Redesigning an antibody Fv against a Tumebacillus HMA domain

The target, an HMA domain-containing protein from Tumebacillus: MATGKFILQGMKGEDDAKRVDETLRGVWGIQDVNLHVEKAEVNFRYDERAASYQDLKQALIDQGFGVVEGRMSDGQRL

The starting Fv: VH: EVKLVESGPELKKPGETVKISCKASGFTFTDYVMNWVKQAPGKGLKWMGWIDVENGQTTYADDFKGRFAFSLETSASTAYLQINNLKNEDTATYFCARAEDPISGMDYWGQGTTLTVSS VL: DIVMTQAPATLSVTPGDRVSLSCRASQSVFMRLYWYQQKSHESPRLLLKYADEPVSGIPSRFSGSGSGSDFTLTINSVEPEDVGMYYCQNDADIPATFGGGTKLEIK

Co-folded model of the target and the binder:
């Protein structure tokens, strides 16, 4: 299991927050999604054998969001 | 007590190399990101980038890609800033500053290392 | 790069005054805004994170407000030890950027 964080650009309301959540949850291997709209950030856990950090980033870019990479943690346990 | 202690002042000539150290104590070094910040004499603060202490991955601001390198000696709880091919515009105070993962406010800063580059 | 613009450049005050320092971003940074104090010959000190959250140990006279692109640091009753430079900084994009600073001085 890996963890990651994105800082998001272009998220303007409830519909956008829902789209971010749904987009990440639709990626094979996603485990947890924690969206903090007021800080423009999303924290997530995923199975790195099923999807890469870059796959998750690209999924959001494809939905029209700007994505800044935060800290990524490979193989860390919670 | 959280502390970041930087190496002493440096006087260098153009074309030389400098390596500034930042020794951490009072916290679990690998839990943090180390930032480097430049302050030219009489000027404001300029973010240079960060290094993830856990895995050594680096992010550099565009202006600091090339001659600038961040590194770690984890066994000594020490971060390093190396500047190659020094130029006069590198004259500044250089701060290390920790931040919690991920990017957040820099809550503890080193005392700064003054670098003077002159012919 | 996100440009952070601070005003005024210099603020001369009397102890006890209530003062406000402005920070404006060239685009929305949401709540990803931090305030630092740098006293003469010292390193910066984090005062507030996420625009309005004081760091532990910071005097209660310091407060922050704003969101998006328009932010304010307020010092409710200035004390002589508050003299120094104040910087805002965002981390909403790479690179993280600082404002040019506001110098606070006592008359």
């Amino acid at each position: 299991m890996a963890t990651g964080k994105f800082i998001l650009q272009g998220m303007k309301g409830e519909d956008d927050a829902k789209r971010v959540d749904e987009t990440l949850r639709g990626v094979w291997g996603i485990q947890d999604v924690n969206l903090h709209v007021e800080k423009a950030e999303v924290n997530f856990r995923y199975d790195e054998r099923a999807a890469s950090y870059q796959d998750l980033k690209q999924a959001l870019i494809d939905q029209g969001f700007g994505v800044v990479e935060g800290r990524m943690s490979d193989g860390q346990r919670l | 007590e959280v502390k970041l202690v930087e190496s002493g002042p440096e006087l260098k000539k153009p074309g030389e190399t400098v390596k500034i150290s930042c020794k951490a104590s009072g916290f679990t070094f690998t839990d943090y990101v180390m930032n480097w910040v430049k302050q030219a004499p009489g000027k404001g603060l300029k973010w240079m980038g960060w290094i993830d202490v856990e895995n050594g991955q680096t992010t550099y601001a565009d202006d600091f890609k090339g001659r600038f390198a961040f590194s770690l000696e984890t066994s000594a709880s020490t971060a390093y800033l190396q500047i190659n091919n020094l130029k006069n515009e590198d004259t500044a105070t250089y701060f290390c500053a920790r931040a919690e993962d991920p990017i957040s406010g820099m809550d503890y800063w080193g005392q700064g290392t003054t670098l003077t580059v002159s012919s | 790069d996100i440009v952070m613009t601070q005003a005024p450049a210099t603020l001369s005050v009397t102890p006890g005054d209530r003062v406000s320092l402005s920070c404006r971003a060239s685009q929305s940074v949401f709540m990803r805004l931090y305030w630092y104090q740098q006293k003469s010959h010292e390193s910066p000190r984090l005062l507030l994170k996420y625009a309005d959250e004081p760091v532990s140990g910071i005097p209660s006279r310091f407060s922050g407000s704003g969101s998006g692109s328009d932010f304010t640091l307020t010092i409710n009753s200035v004390e002589p030890e508050d003299v120094g430079m104040y910087y805002c900084q965002n981390d909403a994009d790479i690179p993280a950027t600082f404002g040019g600073g506001t110098k606070l001085e006592i008359k």

Numbering is sequential along each chain; H: and L: mark the antibody's heavy and light chains, and target residues have no prefix. The heavy chain initially gathers around loop residue R71, while the light chain covers helical E38 and K39 and strand residues I7, A40, E41 and V68. All structures and binding effects here are computed and await experimental testing.

The first variant is H:I103V/L:A92G/L:I94T. H:I103 grazes K5 and E69, L:A92 grazes I7, Q9 and V68, and L:I94 rests on V68. It performs about level with the start, which remains the running best. In a shifted pose, H:V103 meets I7 and V68 and L:T94 hydrogen-bonds to Q9, but lost contacts with R71, A40 and I7 elsewhere may offset this.

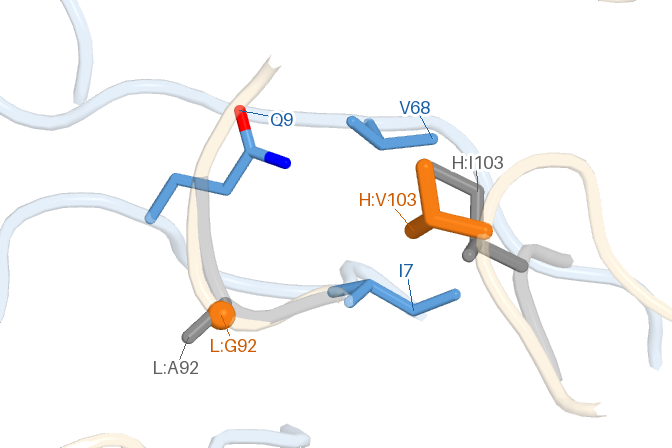
H:I103V/L:A92G near I7, Q9 and V68, old binder overlaid on the new pose, with old side chains gray, new ones orange and target residues blue. Here and below, any dashes link polar atoms that lie close in one sampled model; the text counts only contacts that most of the models share.

L:R32K/L:I94V alters that same V68 contact and an arginine that lies against I7 and K39, bonds to the K39 backbone and forms a salt bridge with E41. The variant underperforms in silico and is dropped. No reliable pose emerges; lysine keeps the charge but may lack arginine's reach and hydrogen-bonding range.

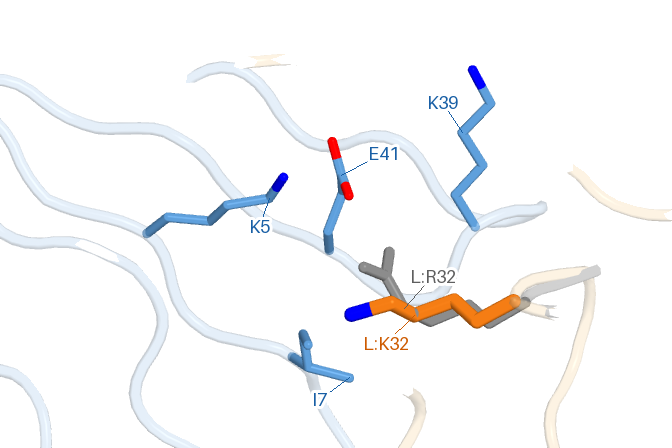
L:R32K near K5, I7, K39 and E41, overlaid on the earlier pose.

H:V33E/L:R32T replaces the arginine again, along with a valine touching R71. This pair also underperforms and is discarded. Its placement is uncertain, but threonine could not preserve the E41 salt bridge.

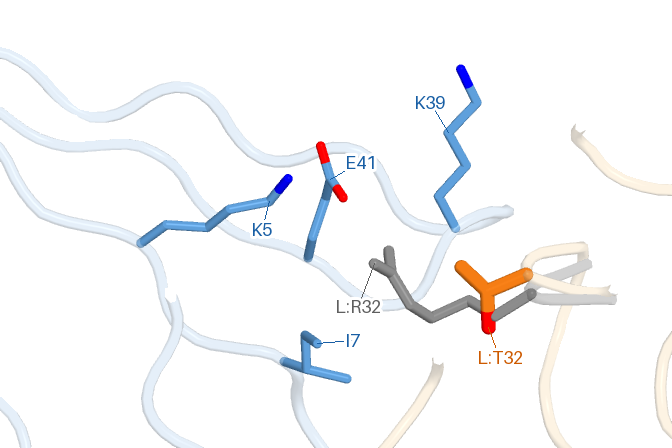
L:R32T near K5, I7, K39 and E41, overlaid on the earlier pose.

H:I103L/L:M31K changes the lightly engaged H:I103 and a methionine that contacts E38 and pairs with its backbone. It outperforms the start in silico and becomes the running best. The pose shifts: H:L103 reaches V68, H:D101 bonds to the R71 backbone, and L:K31 retains the E38 contacts. Lysine may suit this acidic neighbor, though no salt bridge appears.

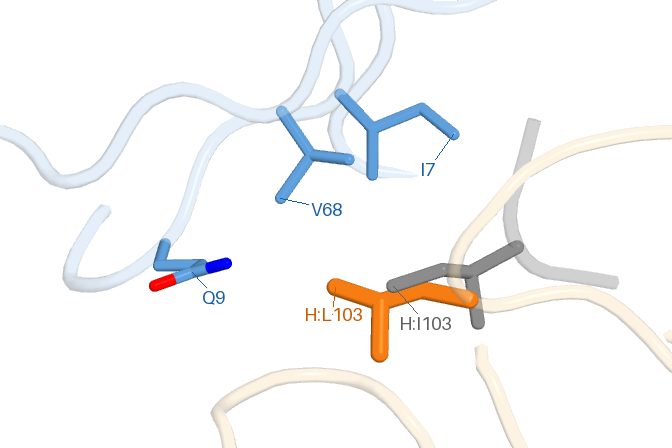
H:I103L near I7, Q9 and V68, old binder overlaid on the new pose.

In H:E54W/L:F30L, the outgoing glutamate forms a salt bridge with R71, and the phenylalanine touches M11, K12, V37 and E38. The result outperforms the running best and takes its place. H:W54 lies against R71 and L78, and L:L30 against M11, E38 and A40. A broad ring against arginine may compensate for the lost charge pair.

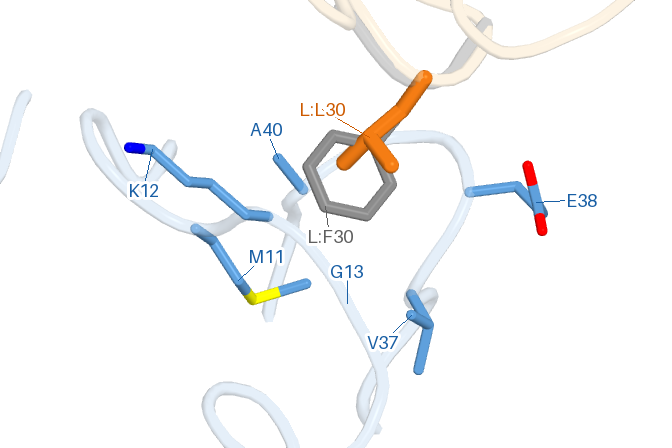
L:F30L near M11, K12, G13, V37, E38 and A40.

H:D52K/L:Y50E replaces another R71 salt-bridge partner and a tyrosine that contacts K39 and hydrogen-bonds to E41. It underperforms and is set aside. H:K52 only brushes E69, while L:E50 keeps K39 but loses the E41 bond. Each new charge matches that of a former partner, so repulsion is plausible.

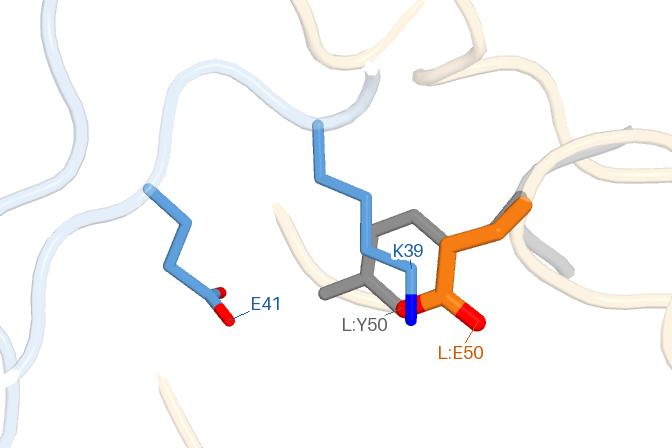
L:Y50E beside K39 and E41.

L:Y50F/L:A92R/L:A96P changes that tyrosine, an alanine grazing Q9 and another with no lasting target contact. In silico it outperforms the running best, and all three replacements carry forward. L:F50 keeps K39 without the E41 bond, and L:P96 makes no steady contact. L:R92 hydrogen-bonds to the backbones of L8 and M11, the likeliest source of the gain.

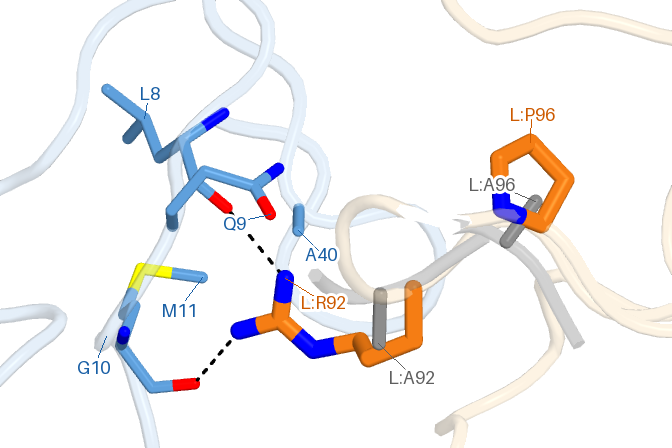
L:A92R/L:A96P with L8, Q9, G10, M11 and A40.

Next comes H:Y32D/H:P102Y/L:D93T. The proline rests on V68, while H:Y32 and L:D93 skim R71 and Q9, respectively. The variant underperforms by a wide margin and is dropped. H:D32 gains a backbone bond to R71 and L:T93 still skims Q9, but H:Y102 merely brushes V68 and its surroundings. Compact, rigid proline may fit this strand better.

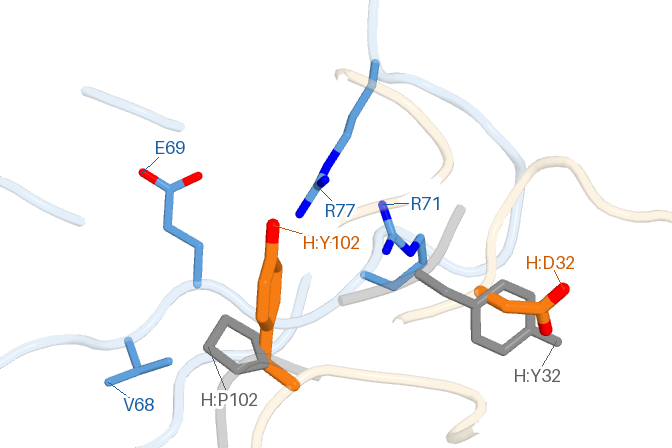
H:P102Y/H:Y32D near V68, E69, R71 and R77.

H:W54E/H:D101K/L:L30M replaces the tryptophan, now against R77, the leucine on E38 and A40, and a central aspartate. H:D101 pairs with K5, contacts I7, G70 and R71, and bonds to the R71 backbone. The variant underperforms badly and is rejected. No dependable pose results, although lysine facing K5 would be expected to repel it.

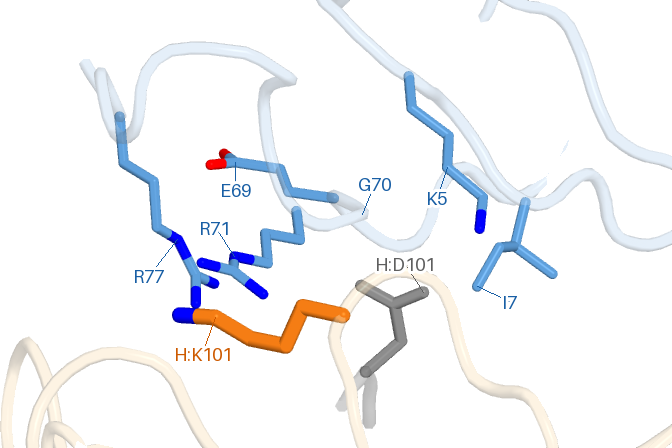
H:D101K near K5, I7, G70 and R71, overlaid on the earlier pose.

In H:D31E/H:E100W/L:D93Q, H:D31 starts with a salt bridge to R71, H:E100 grazes R71, and L:D93 grazes Q9. This combination outperforms in silico and becomes the running best. H:W100 lies against R71 and S73 and makes hydrogen bonds involving its own backbone and that of R71. H:E31 bonds through its backbone to R77, while L:Q93 stays peripheral. Tryptophan's fuller coverage of the loop probably helps, though it is not tested alone.

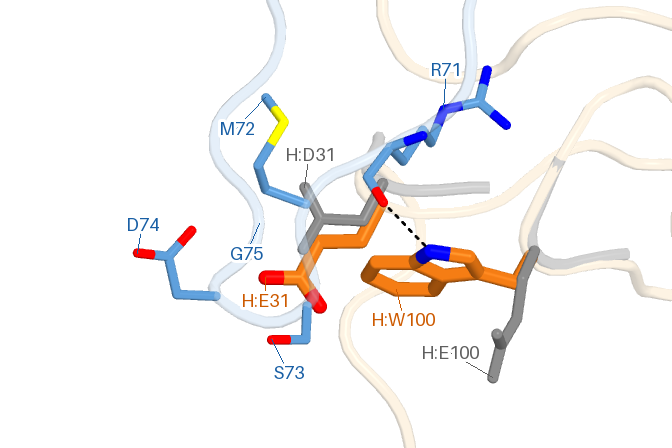
H:E100W/H:D31E beside the target stretch from R71 to G75.

H:V53A/H:S104A changes two residues without steady target contact. Performance is essentially unchanged, and the running best stands. Neither alanine engages the target, which fits the neutral result.

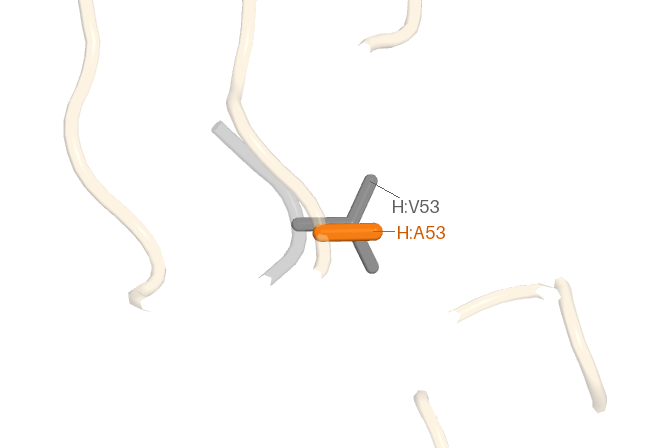
H:V53A, with no target residue close enough to draw.

L:Q93A/L:I94F replaces residues that lightly touch Q9 and, for the isoleucine, V68. It underperforms markedly and is not kept. Neither newcomer holds a contact, H:L103 leaves I7 and V68, and L:R92 loses a backbone bond to Q9. The bulky ring may disturb the neighboring loops.

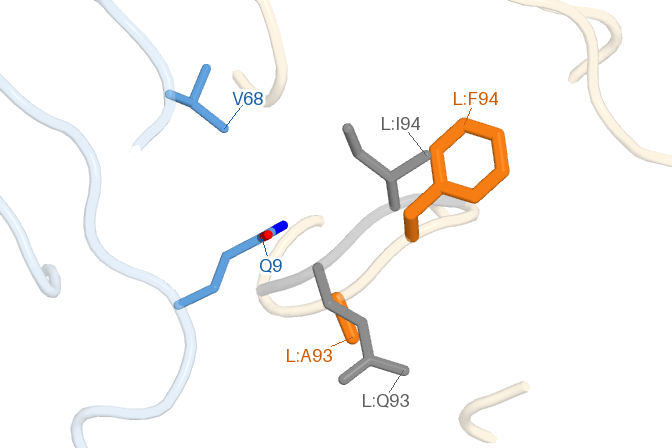
L:I94F/L:Q93A near Q9 and V68.

H:D101Y/L:L30V/L:R32S replaces the partners of K5, of E38 and A40, and of K39 and E41, respectively. The variant severely underperforms and is discarded. The complex cannot be placed with confidence, plausibly because the K5 and E41 salt bridges are removed together.

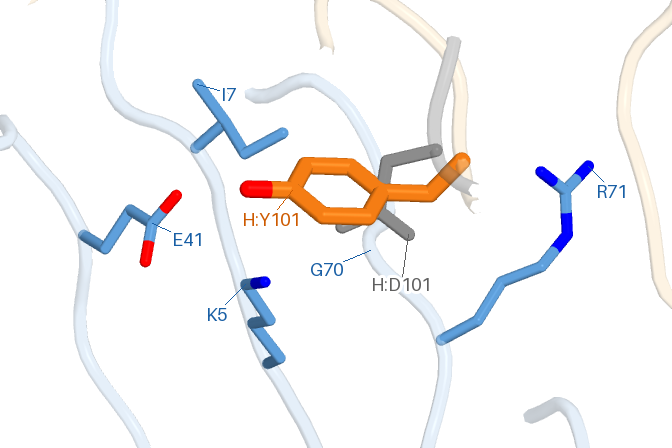
H:D101Y near K5, I7, E41, G70 and R71, overlaid on the earlier pose.

H:E31L/H:D101T/L:K31G changes the K5 partner again, plus residues whose backbones bond to R77 and E38. It too underperforms heavily and is dropped. With no trustworthy pose, the cause is unclear, but threonine lacks the charge for K5 and glycine may loosen the loop at E38.

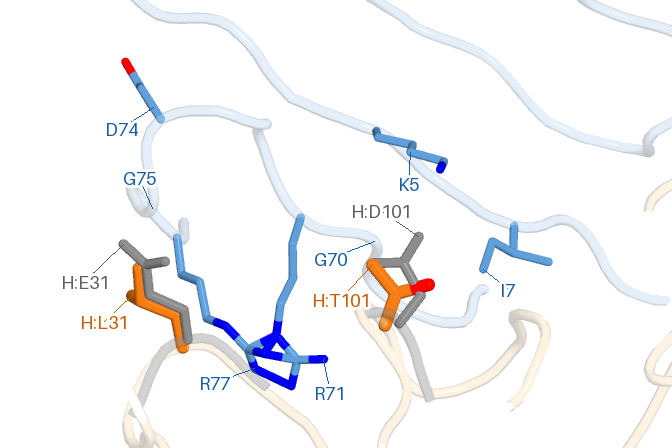
H:D101T/H:E31L near K5, I7, R71 and R77, overlaid on the earlier pose.

H:P102L/L:E53Y replaces the proline on V68 and a glutamate paired with K39. The running best stays, as this variant greatly underperforms. Its pose is unresolved; losing either proline's rigidity or the salt bridge could be responsible.

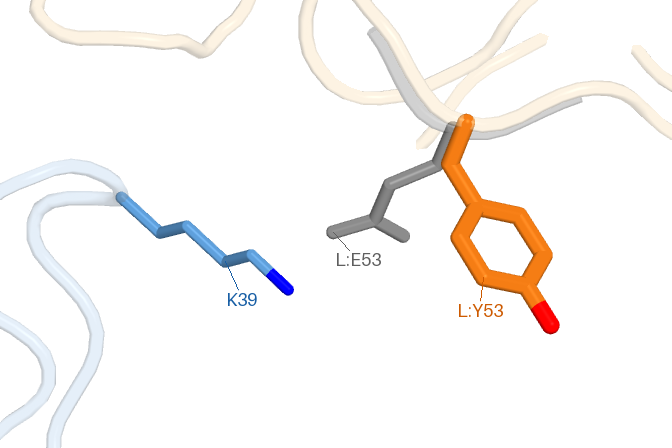
L:E53Y beside K39, overlaid on the earlier pose.

H:W100F/L:R32W exchanges the tryptophan on R71 and S73 and the arginine holding K39 and E41. It underperforms sharply and is rejected. Again no credible pose forms. Phenylalanine lacks tryptophan's ring NH, and tryptophan cannot supply a positive charge for E41.

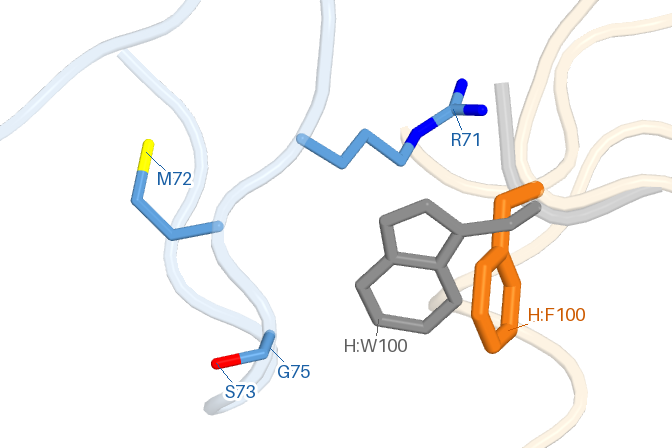
H:W100F near R71, M72, S73 and G75, overlaid on the earlier pose.

H:D52T/L:L30G/L:F50N replaces an aspartate now bridging R71 and R77, the leucine on E38 and A40, and the ring on K39. In silico it underperforms by far and is not retained. The Fv adopts a different pose, with H:T52 skimming E69 and the other two disengaged, probably because both sides of the site lose support.

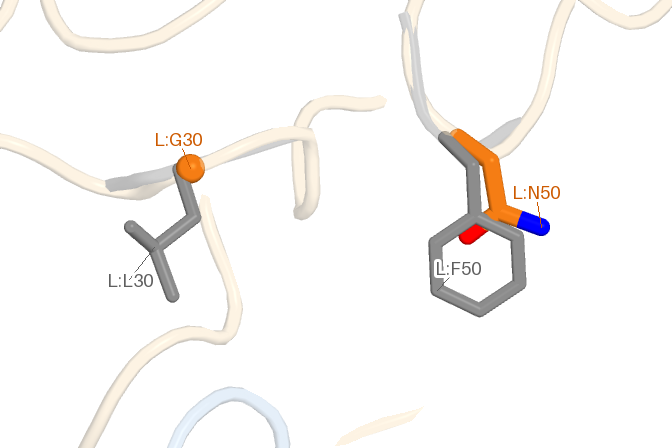
L:L30G/L:F50N, old binder overlaid on the new pose, with no target residue close enough to draw.

The overall best carries H:D31E/H:E54W/H:E100W/H:I103L and L:F30L/L:M31K/L:Y50F/L:A92R/L:D93Q/L:A96P. It far outperforms the start in silico, with a moderately confident predicted interface.

Its sequence: VH: EVKLVESGPELKKPGETVKISCKASGFTFTEYVMNWVKQAPGKGLKWMGWIDVWNGQTTYADDFKGRFAFSLETSASTAYLQINNLKNEDTATYFCARAWDPLSGMDYWGQGTTLTVSS VL: DIVMTQAPATLSVTPGDRVSLSCRASQSVLKRLYWYQQKSHESPRLLLKFADEPVSGIPSRFSGSGSGSDFTLTINSVEPEDVGMYYCQNDRQIPPTFGGGTKLEIK

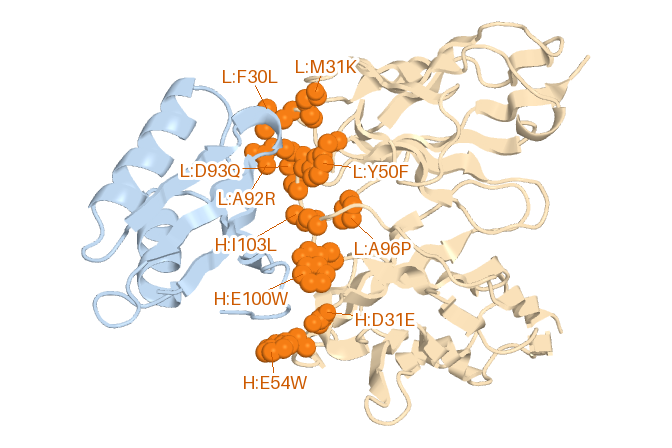
The final complex, target pale blue and binder pale orange, with side chains that differ from the start as orange spheres.

Because replacements come in groups, individual preferences remain inferences. The predictions favor complementary charges: aspartate at H:101 for K5 and at H:52 for R71 and R77, arginine at L:32 for E41, and glutamate at L:53 for K39. They favor tryptophans at H:54 and H:100 against the R71–R77 loop, and arginine at L:92 to reach the L8 and M11 backbones. Proline at H:102 and leucine at H:103 cover the nonpolar patch of I7 and V68, while leucine at L:30, lysine at L:31 and phenylalanine at L:50 line E38 through A40. The changes to avoid are removing or reversing those charges, putting large rings at H:102 or L:94, and cutting L:30 or L:31 down to glycine.